Target, a Nif11 domain-containing protein from Pirellulaceae: MNQEDPTFAEKMLFNANLQEFAMRIGFICGLEAQEKISQAEAYDRIKQLWKELKRSKRNLNIGSDVDKG

Starting antibody Fv, heavy-chain and light-chain variable domains: VH: QVQLVQSGAEVKKPGASVKVSCKASGYELGSGNTHWVRQAPGQGLEWIGEFLIYYRVINYNEKFKSKATMTVDTSTNTAYMELSSLRSEDTAVYYCASLPYVDEPNFREYWGQGTLVTVSS VL: DIQMTQSPSSLSASVGDRVTITCSASSSIEDYYWYQQKPGKAPKLLIYDYYQLQSGVPSRFSGSGSGTDYTFTISSLQPEDIATYYCQQDEDDTSTFGQGTKVEIK

The two are predicted to dock like this:
Amino acid sequence: MNQEDPTFAEKMLFNANLQEFAMRIGFICGLEAQEKISQAEAYDRIKQLWKELKRSKRNLNIGSDVDKG
Amino acid sequence: QVQLVQSGAEVKKPGASVKVSCKASGYELGSGNTHWVRQAPGQGLEWIGEFLIYYRVINYNEKFKSKATMTVDTSTNTAYMELSSLRSEDTAVYYCASLPYVDEPNFREYWGQGTLVTVSS
Amino acid sequence: DIQMTQSPSSLSASVGDRVTITCSASSSIEDYYWYQQKPGKAPKLLIYDYYQLQSGVPSRFSGSGSGTDYTFTISSLQPEDIATYYCQQDEDDTSTFGQGTKVEIK
């Protein structure tokens, strides 16, 4: 039964994934600023990156019974 | 330059296991996602699961949670999918696919050539 | 899982014809993809996010739609477009494909 709060290890991994997300947004924005990709494409890539972060949050059981203080 | 090359066709008996490999060249697997799809003869596409490598997360289609095990070896830049307890209905072509998008100017999904796994008595 | 219902299952058209394939989801989604698969080959992504073409895909391919109903169009069918076409949703943790549409030339 997996109704428990996330473990310390899961919280640490998700913290790393938040940092990965932020860094990769920066890379995508750099491509757009250099006109290597369009603004619409940058948006779509950030959407993909967000979708994958959302999946990692669910997989790591983040925010199940935790107040967002 | 980006290429995914899968291991060769396999013939297995019911109850056996098989491990399909998918070697990437031209980019690092750890910089993107990898997913696996199968196609039974004459049938459509069926999604098996995804490995969000840089987030270190694997999501399986519920149908395959007890059947498939996905792994990645970043040192050899190779993705693997192991299928256990094979049955005749597992006969299919198995594909890996990958999307290296963060630093790549072109948004392009790459597919391996497919690996036929045949399960017969 | 979100069910994807693709129509028609097959069609036959002449070179130069406009071809339309539809895909309906059992609930509203935002992440729609269209794939082409030629006989004996791996699938190839053509369209992501209903209307964006992957690099190198000819402009005769297009997508449109919203909510649950999505359309894939080939504006002028070419001989090399003989293939089976699939829609895919990737909204939640589990992705699903439509049943496929086999396109042939008369």

The site was largely helical. In the starting complex, the heavy-chain CDR-H2 loop lay against target N17, E20 and the stretch from L49 to N59, while CDR-H3 reached target R24, F27, R45 and Q48. The light chain faced target D44 and a basic strip of K47, K51, R55 and R58. Residues are numbered sequentially along each chain, without an antibody numbering scheme. All structures and binding outcomes here were computed, and none was measured. Each mutant was compared with the parent sequence, meaning the best design up to that point.

Heavy-chain F107L changed a CDR-H3 ring that rested against target R45. The edit was predicted to be harmless but brought no gain, and the parent sequence stayed. Leucine also packed on R45, suggesting that either hydrophobic side chain could cover the arginine's aliphatic stem, although heavy-chain Y101 lost its contacts there.

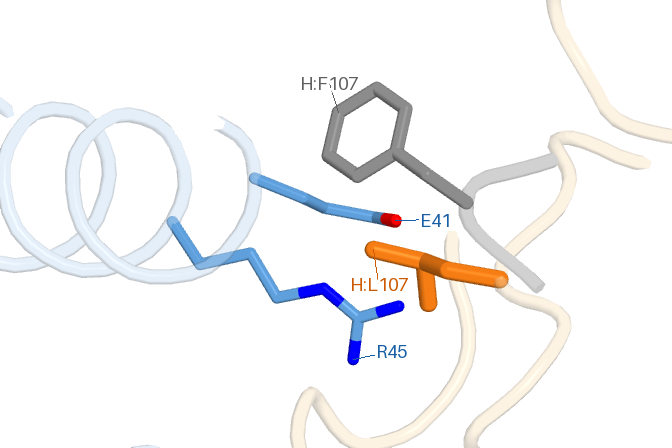
Heavy-chain F107L near target E41 and R45, with the old side chain in gray, the new one in orange and target residues in blue. Here and below, any dashes link polar atoms that lie close in one sampled model; the text goes by what most predictions agree on, which may be fewer bonds.

Heavy-chain I58K replaced a CDR-H2 residue whose backbone hydrogen-bonded to target N59. The modelled interaction was about as strong as before, and the edit was left behind. Lysine kept the bond, which did not involve the side chain.

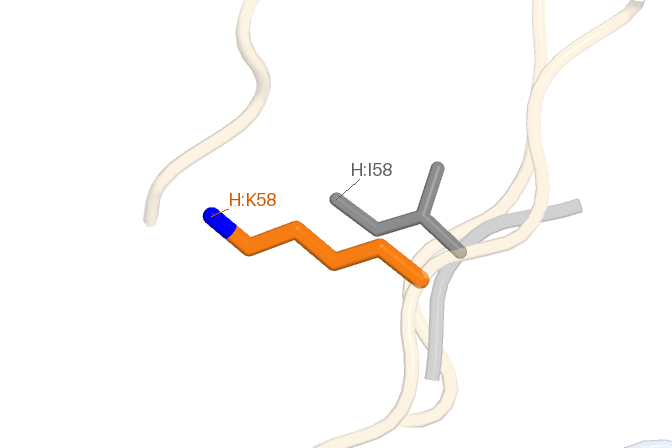
Heavy-chain I58K, with no target residue close enough to be drawn.

In heavy-chain Y55E/D103E, the tyrosine had packed against target N17, E20, E52, L53 and S56 and hydrogen-bonded to the backbone of L49. The CDR-H3 aspartate had only grazed target F27 and L31. This mutant underperformed in silico and was dropped. It could not be placed reliably on the target. Exchanging a well-packed ring for a carboxylate beside two target glutamates was a plausible cause, though the edits were not separated.

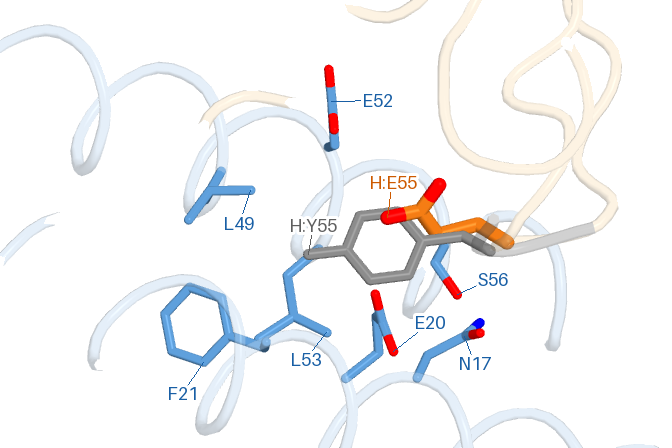
Heavy-chain Y55E among target N17, E20, F21, L49, E52, L53 and S56.

Heavy-chain S31R/E104D was combined with light-chain D31T. The serine and glutamate had made backbone hydrogen bonds to target R24 and R45, respectively, and the aspartate a salt bridge to target K47. Expected affinity hardly moved, so the parent sequence was retained. Both backbone bonds survived, and the threonine packed on target K51. That contact may have offset the loss of the salt bridge and of hydrogen bonds from heavy-chain Y55 and Y101.

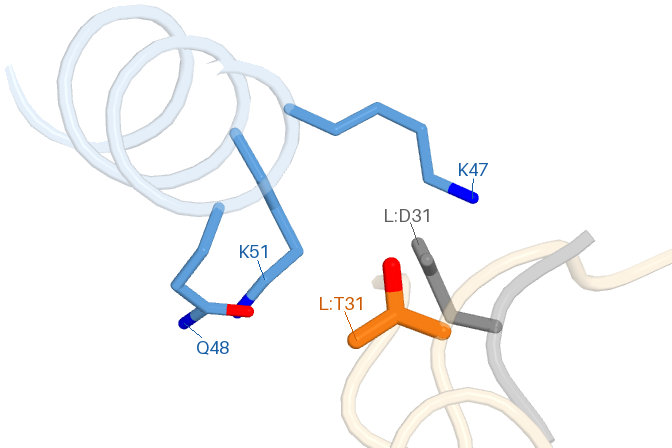
Light-chain D31T beside target K47, Q48 and K51.

Light-chain D93N neutralized a CDR-L3 residue that packed on target R58 and formed a salt bridge with it. The edit was predicted to boost binding and entered the parent sequence. Asparagine packed on target R55 and R58 and hydrogen-bonded to the R55 backbone, while neighboring light-chain D92 took over the salt bridge. An amide can donate a hydrogen bond where a carboxylate cannot, which probably helped, despite lost contacts from light-chain D31 and Q52.

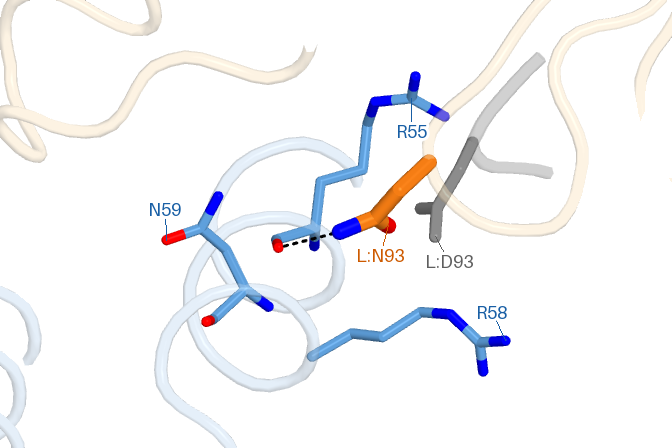
Light-chain D93N with target R55, R58 and N59.

Heavy-chain L52H/P105L came together with light-chain D49Y. The leucine had lain against target E52 and R55, the proline had a backbone hydrogen bond to target R45, and the CDR-L2 aspartate had only brushed target K47. The modelled interaction became much weaker, and the set was discarded. No dependable binding arrangement emerged. Polarity at a packing position, loss of proline's rigidity or added bulk could each have contributed.

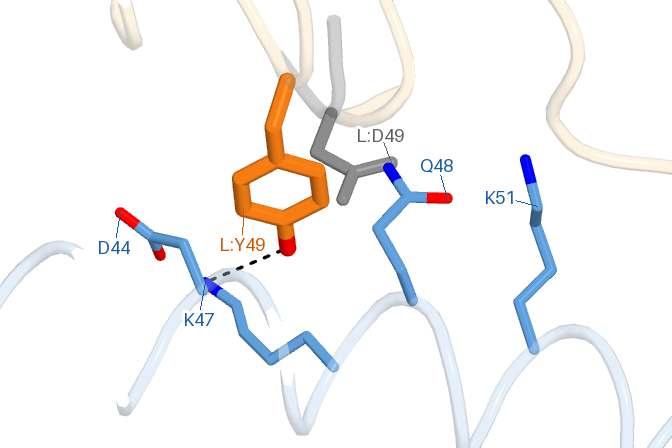
Light-chain D49Y near target D44, K47, Q48 and K51.

Heavy-chain E50R with light-chain T94F altered two partners of target R55, a salt-bridging glutamate and a threonine that hydrogen-bonded through its backbone. The pair was expected to reduce affinity and was not kept. The new arginine still packed on R55 but brought like charges together, and the phenylalanine found no stable contact. Repulsion was a likely reason, although neither edit was tried alone.

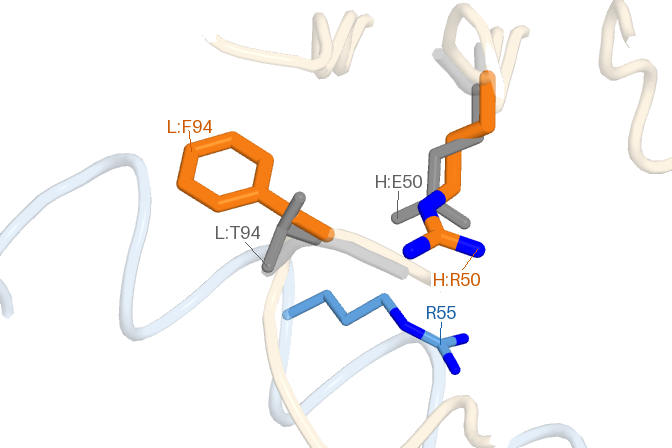
Heavy-chain E50R and light-chain T94F around target R55.

Heavy-chain L52Q/Y54R/D103F replaced the leucine on target E52 and R55, a tyrosine on target R24 and L49, and an aspartate at the fringe of target R24 and F27. These edits were predicted to be very harmful and were rejected. The position of the antibody became too uncertain to assign contacts. Lost hydrophobic packing and a new positive charge near target R24 were possible causes.

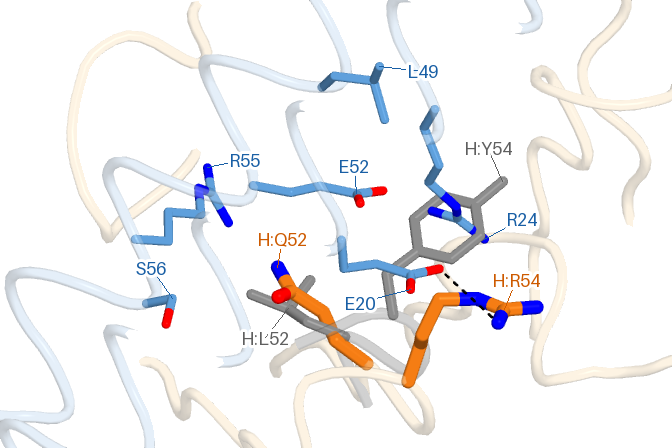
Heavy-chain Y54R and L52Q with target E20, R24, L49, E52, R55 and S56.

Heavy-chain Y101I removed a CDR-H3 ring that packed on target R45, Q48, L49 and E52 and hydrogen-bonded to E52. The mutant outperformed in silico and became the parent sequence. Isoleucine gave up E52 but kept the other packing and the backbone hydrogen bond to R45. Heavy-chain D103 replaced E104 in bonding to target R45, and E104 reached target L31 and formed a salt bridge with K36. The smaller hydrophobic residue may have let the loop settle more favorably.

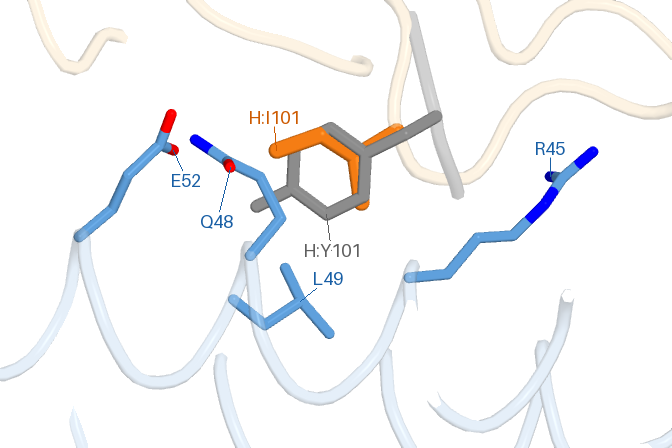
Heavy-chain Y101I beside target R45, Q48, L49 and E52.

Heavy-chain Y54F/I101T changed that isoleucine, packed on target R45, Q48 and L49, and the tyrosine that lay on target E20, R24 and L49 and hydrogen-bonded to E52. Predicted binding diminished, so neither edit was adopted. Phenylalanine kept the packing but lacked the hydroxyl for the hydrogen bond. Threonine bonded to target R24 and gave up all of isoleucine's packing. Either loss could have accounted for the decline.

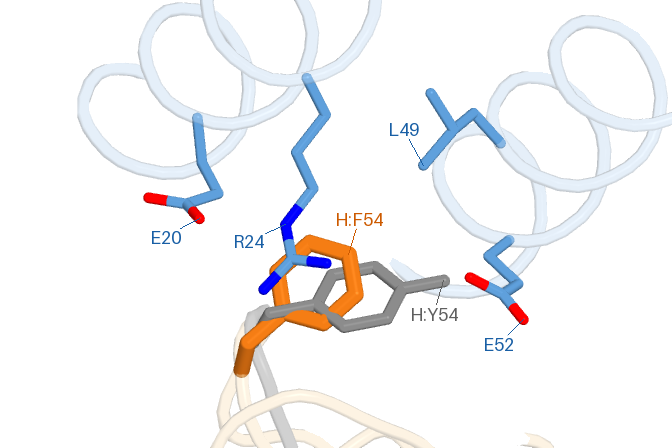
Heavy-chain Y54F with target E20, R24, L49 and E52.

In heavy-chain S31D/Y55F/V102F, the CDR-H1 serine had scarcely reached target R24. The tyrosine had sat among target N17, E20, E52, L53 and S56, and the valine against target R24, F27 and I28. The modelled interaction grew stronger, and all three edits were carried forward. The aspartate formed a salt bridge with R24. Heavy-chain F55 lost the hydrogen bond to the target L49 backbone but added packing on F21 and L49, and heavy-chain F102 also reached L49. Charge pairing and fuller hydrophobic coverage may both have helped, but no edit could be credited alone.

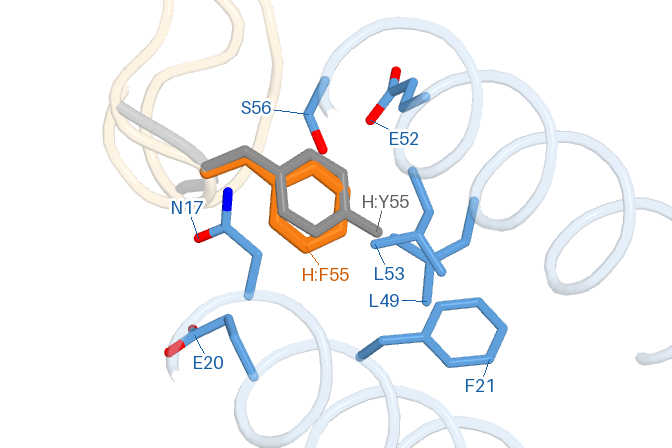
Heavy-chain Y55F among target N17, E20, F21, L49, E52, L53 and S56.

Heavy-chain D103G removed the side chain of a residue that hydrogen-bonded to target R45 through its backbone. This single edit was predicted to diminish binding sharply and was set aside. Glycine kept the bond, so the local contacts did not explain the result. Farther away, heavy-chain R56 lost target L13, and heavy-chain V57 lost target N59 and L60. The aspartate may have supported a loop shape that positioned the rest of the antibody.

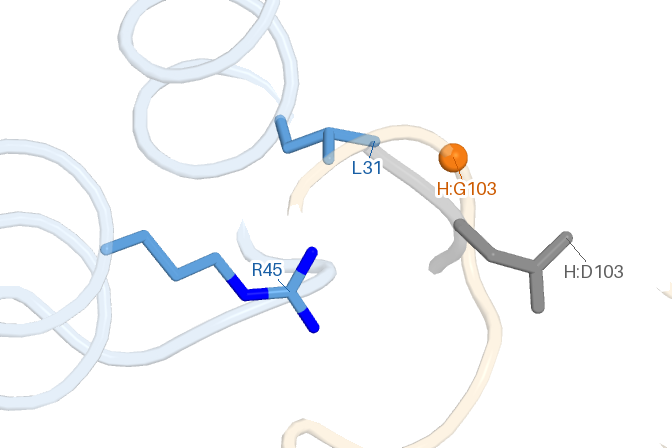
Heavy-chain D103G near target L31 and R45.

Heavy-chain L29I and light-chain S95F changed CDR-H1 and CDR-L3 residues that had no stable contact with the target. Together they were expected to enhance affinity, and both joined the parent sequence. The isoleucine still made no steady contact, whereas the phenylalanine packed on target R55. Light-chain D31 and D90 also gained salt bridges to target K47 and K51, respectively. Aromatic rings pack well against arginine, which offered a likely explanation, though an indirect contribution from the isoleucine remained possible.

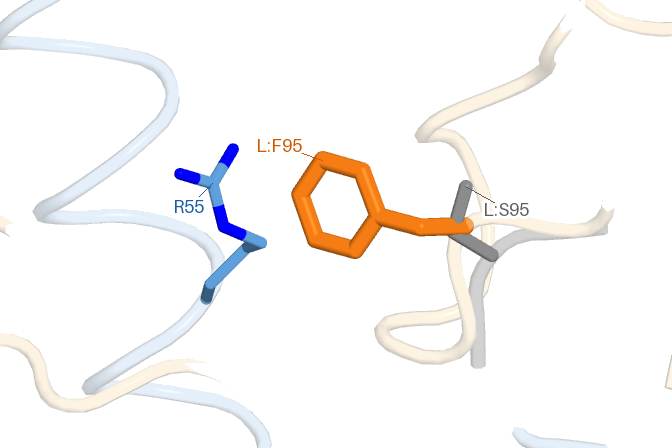
Light-chain S95F beside target R55.

Heavy-chain N33Y/L99M/D103E replaced an asparagine at the edge of target E52 and R55, a leucine packed on target Q48, and the aspartate, now only just touching target R45. The mutant underperformed badly in silico and went no further. Tyrosine packed on Q48, methionine lost that contact, and the glutamate's backbone bonded to R45. Light-chain D49 lost a hydrogen bond to target Q48 and sat near the like charge of target D44. The larger ring may have crowded the interface, but heavy-chain position 103 had already proved sensitive.

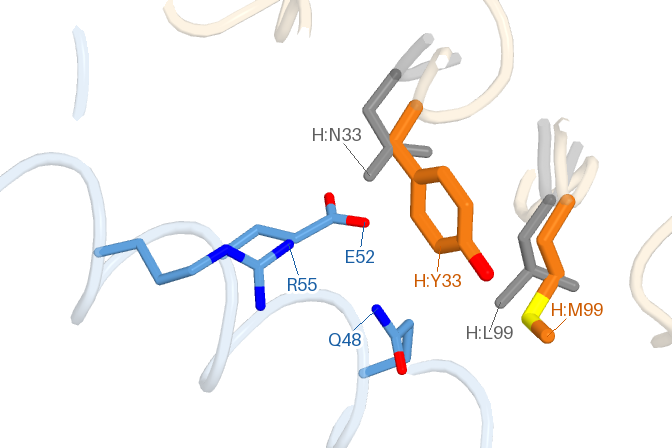
Heavy-chain N33Y and L99M with target Q48, E52 and R55.

Heavy-chain I58T revisited the residue whose backbone bonded to target N59. A large reduction in affinity was expected, and the isoleucine was retained. Threonine hardly reached N59, and heavy-chain V57 and N59 lost their contacts with that end of the target helix. Since lysine had been tolerated in an earlier parent sequence, a longer aliphatic portion may have been needed to support this stretch of CDR-H2.

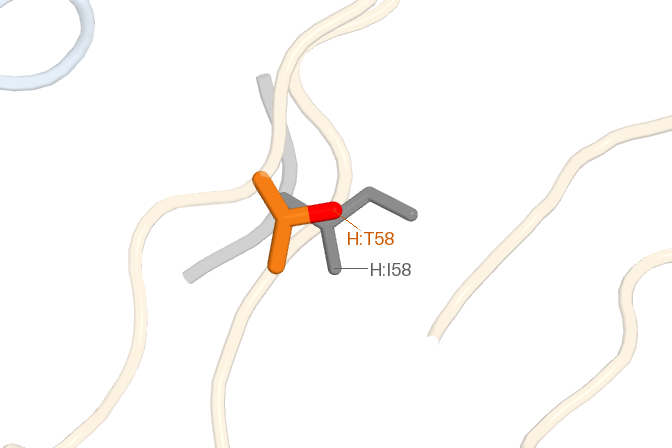
Heavy-chain I58T, with no target residue near enough to be shown.

Light-chain E91S shortened a CDR-L3 residue with a backbone hydrogen bond to target R58. The edit was predicted to be neutral and was not taken up. Serine had no lasting contact, and light-chain D31 and Y33 lost their bonds to target K47 and K51. New salt bridges from light-chain E30 to target K54 and R58 may have compensated.

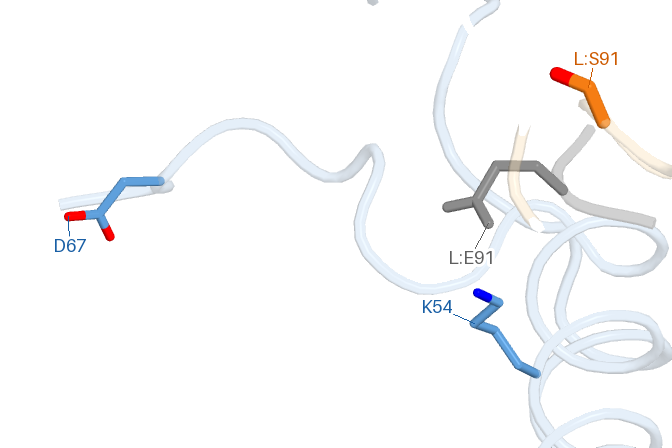
Light-chain E91S near target K54 and D67.

The best design carried heavy-chain L29I/S31D/Y55F/Y101I/V102F and light-chain D93N/S95F. It far outperformed the starting antibody in silico, and its interface was modelled with confidence.

Final sequence: VH: QVQLVQSGAEVKKPGASVKVSCKASGYEIGDGNTHWVRQAPGQGLEWIGEFLIYFRVINYNEKFKSKATMTVDTSTNTAYMELSSLRSEDTAVYYCASLPIFDEPNFREYWGQGTLVTVSS VL: DIQMTQSPSSLSASVGDRVTITCSASSSIEDYYWYQQKPGKAPKLLIYDYYQLQSGVPSRFSGSGSGTDYTFTISSLQPEDIATYYCQQDEDNTFTFGQGTKVEIK

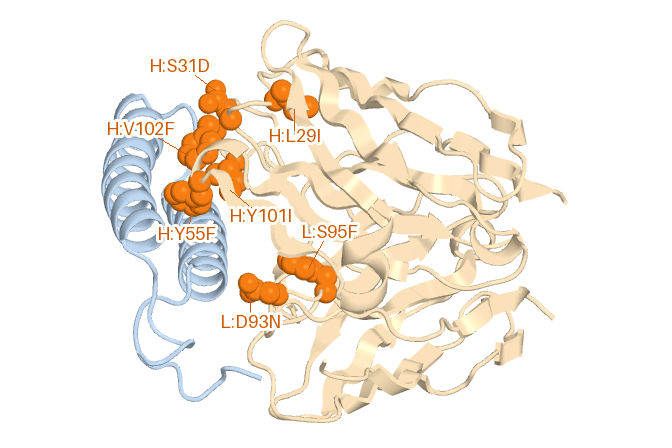
The whole final complex, with the target in pale blue, the binder in pale orange and side chains that differ from the start as orange spheres.

The predictions favored a hydrophobic heavy-chain center over the target surface formed by F21, F27, I28, L49 and L53. Heavy-chain F55 and F102 supplied aromatic packing, Y54 added a hydroxyl for target E52, and L52 and I101 supplied aliphatic contacts. Around this center, they favored acids facing basic target residues: heavy-chain D31 at R24, heavy-chain E50 at R55, and light-chain D31, D49 and D90 at K47 and K51. Near target R55 and R58, the preferred design also had an amide donor at light-chain 93 and a ring at light-chain 95.

The clearest changes to avoid were glycine for heavy-chain D103 and threonine for heavy-chain I58, each costly in the models although the original residue bonded to the target only through its backbone. With less certainty, because the edits came in groups, the predictions also disfavored polar or charged replacements at heavy-chain 52, 54, 55 and 101, a positive charge at heavy-chain 50, and a bulky ring at heavy-chain 33.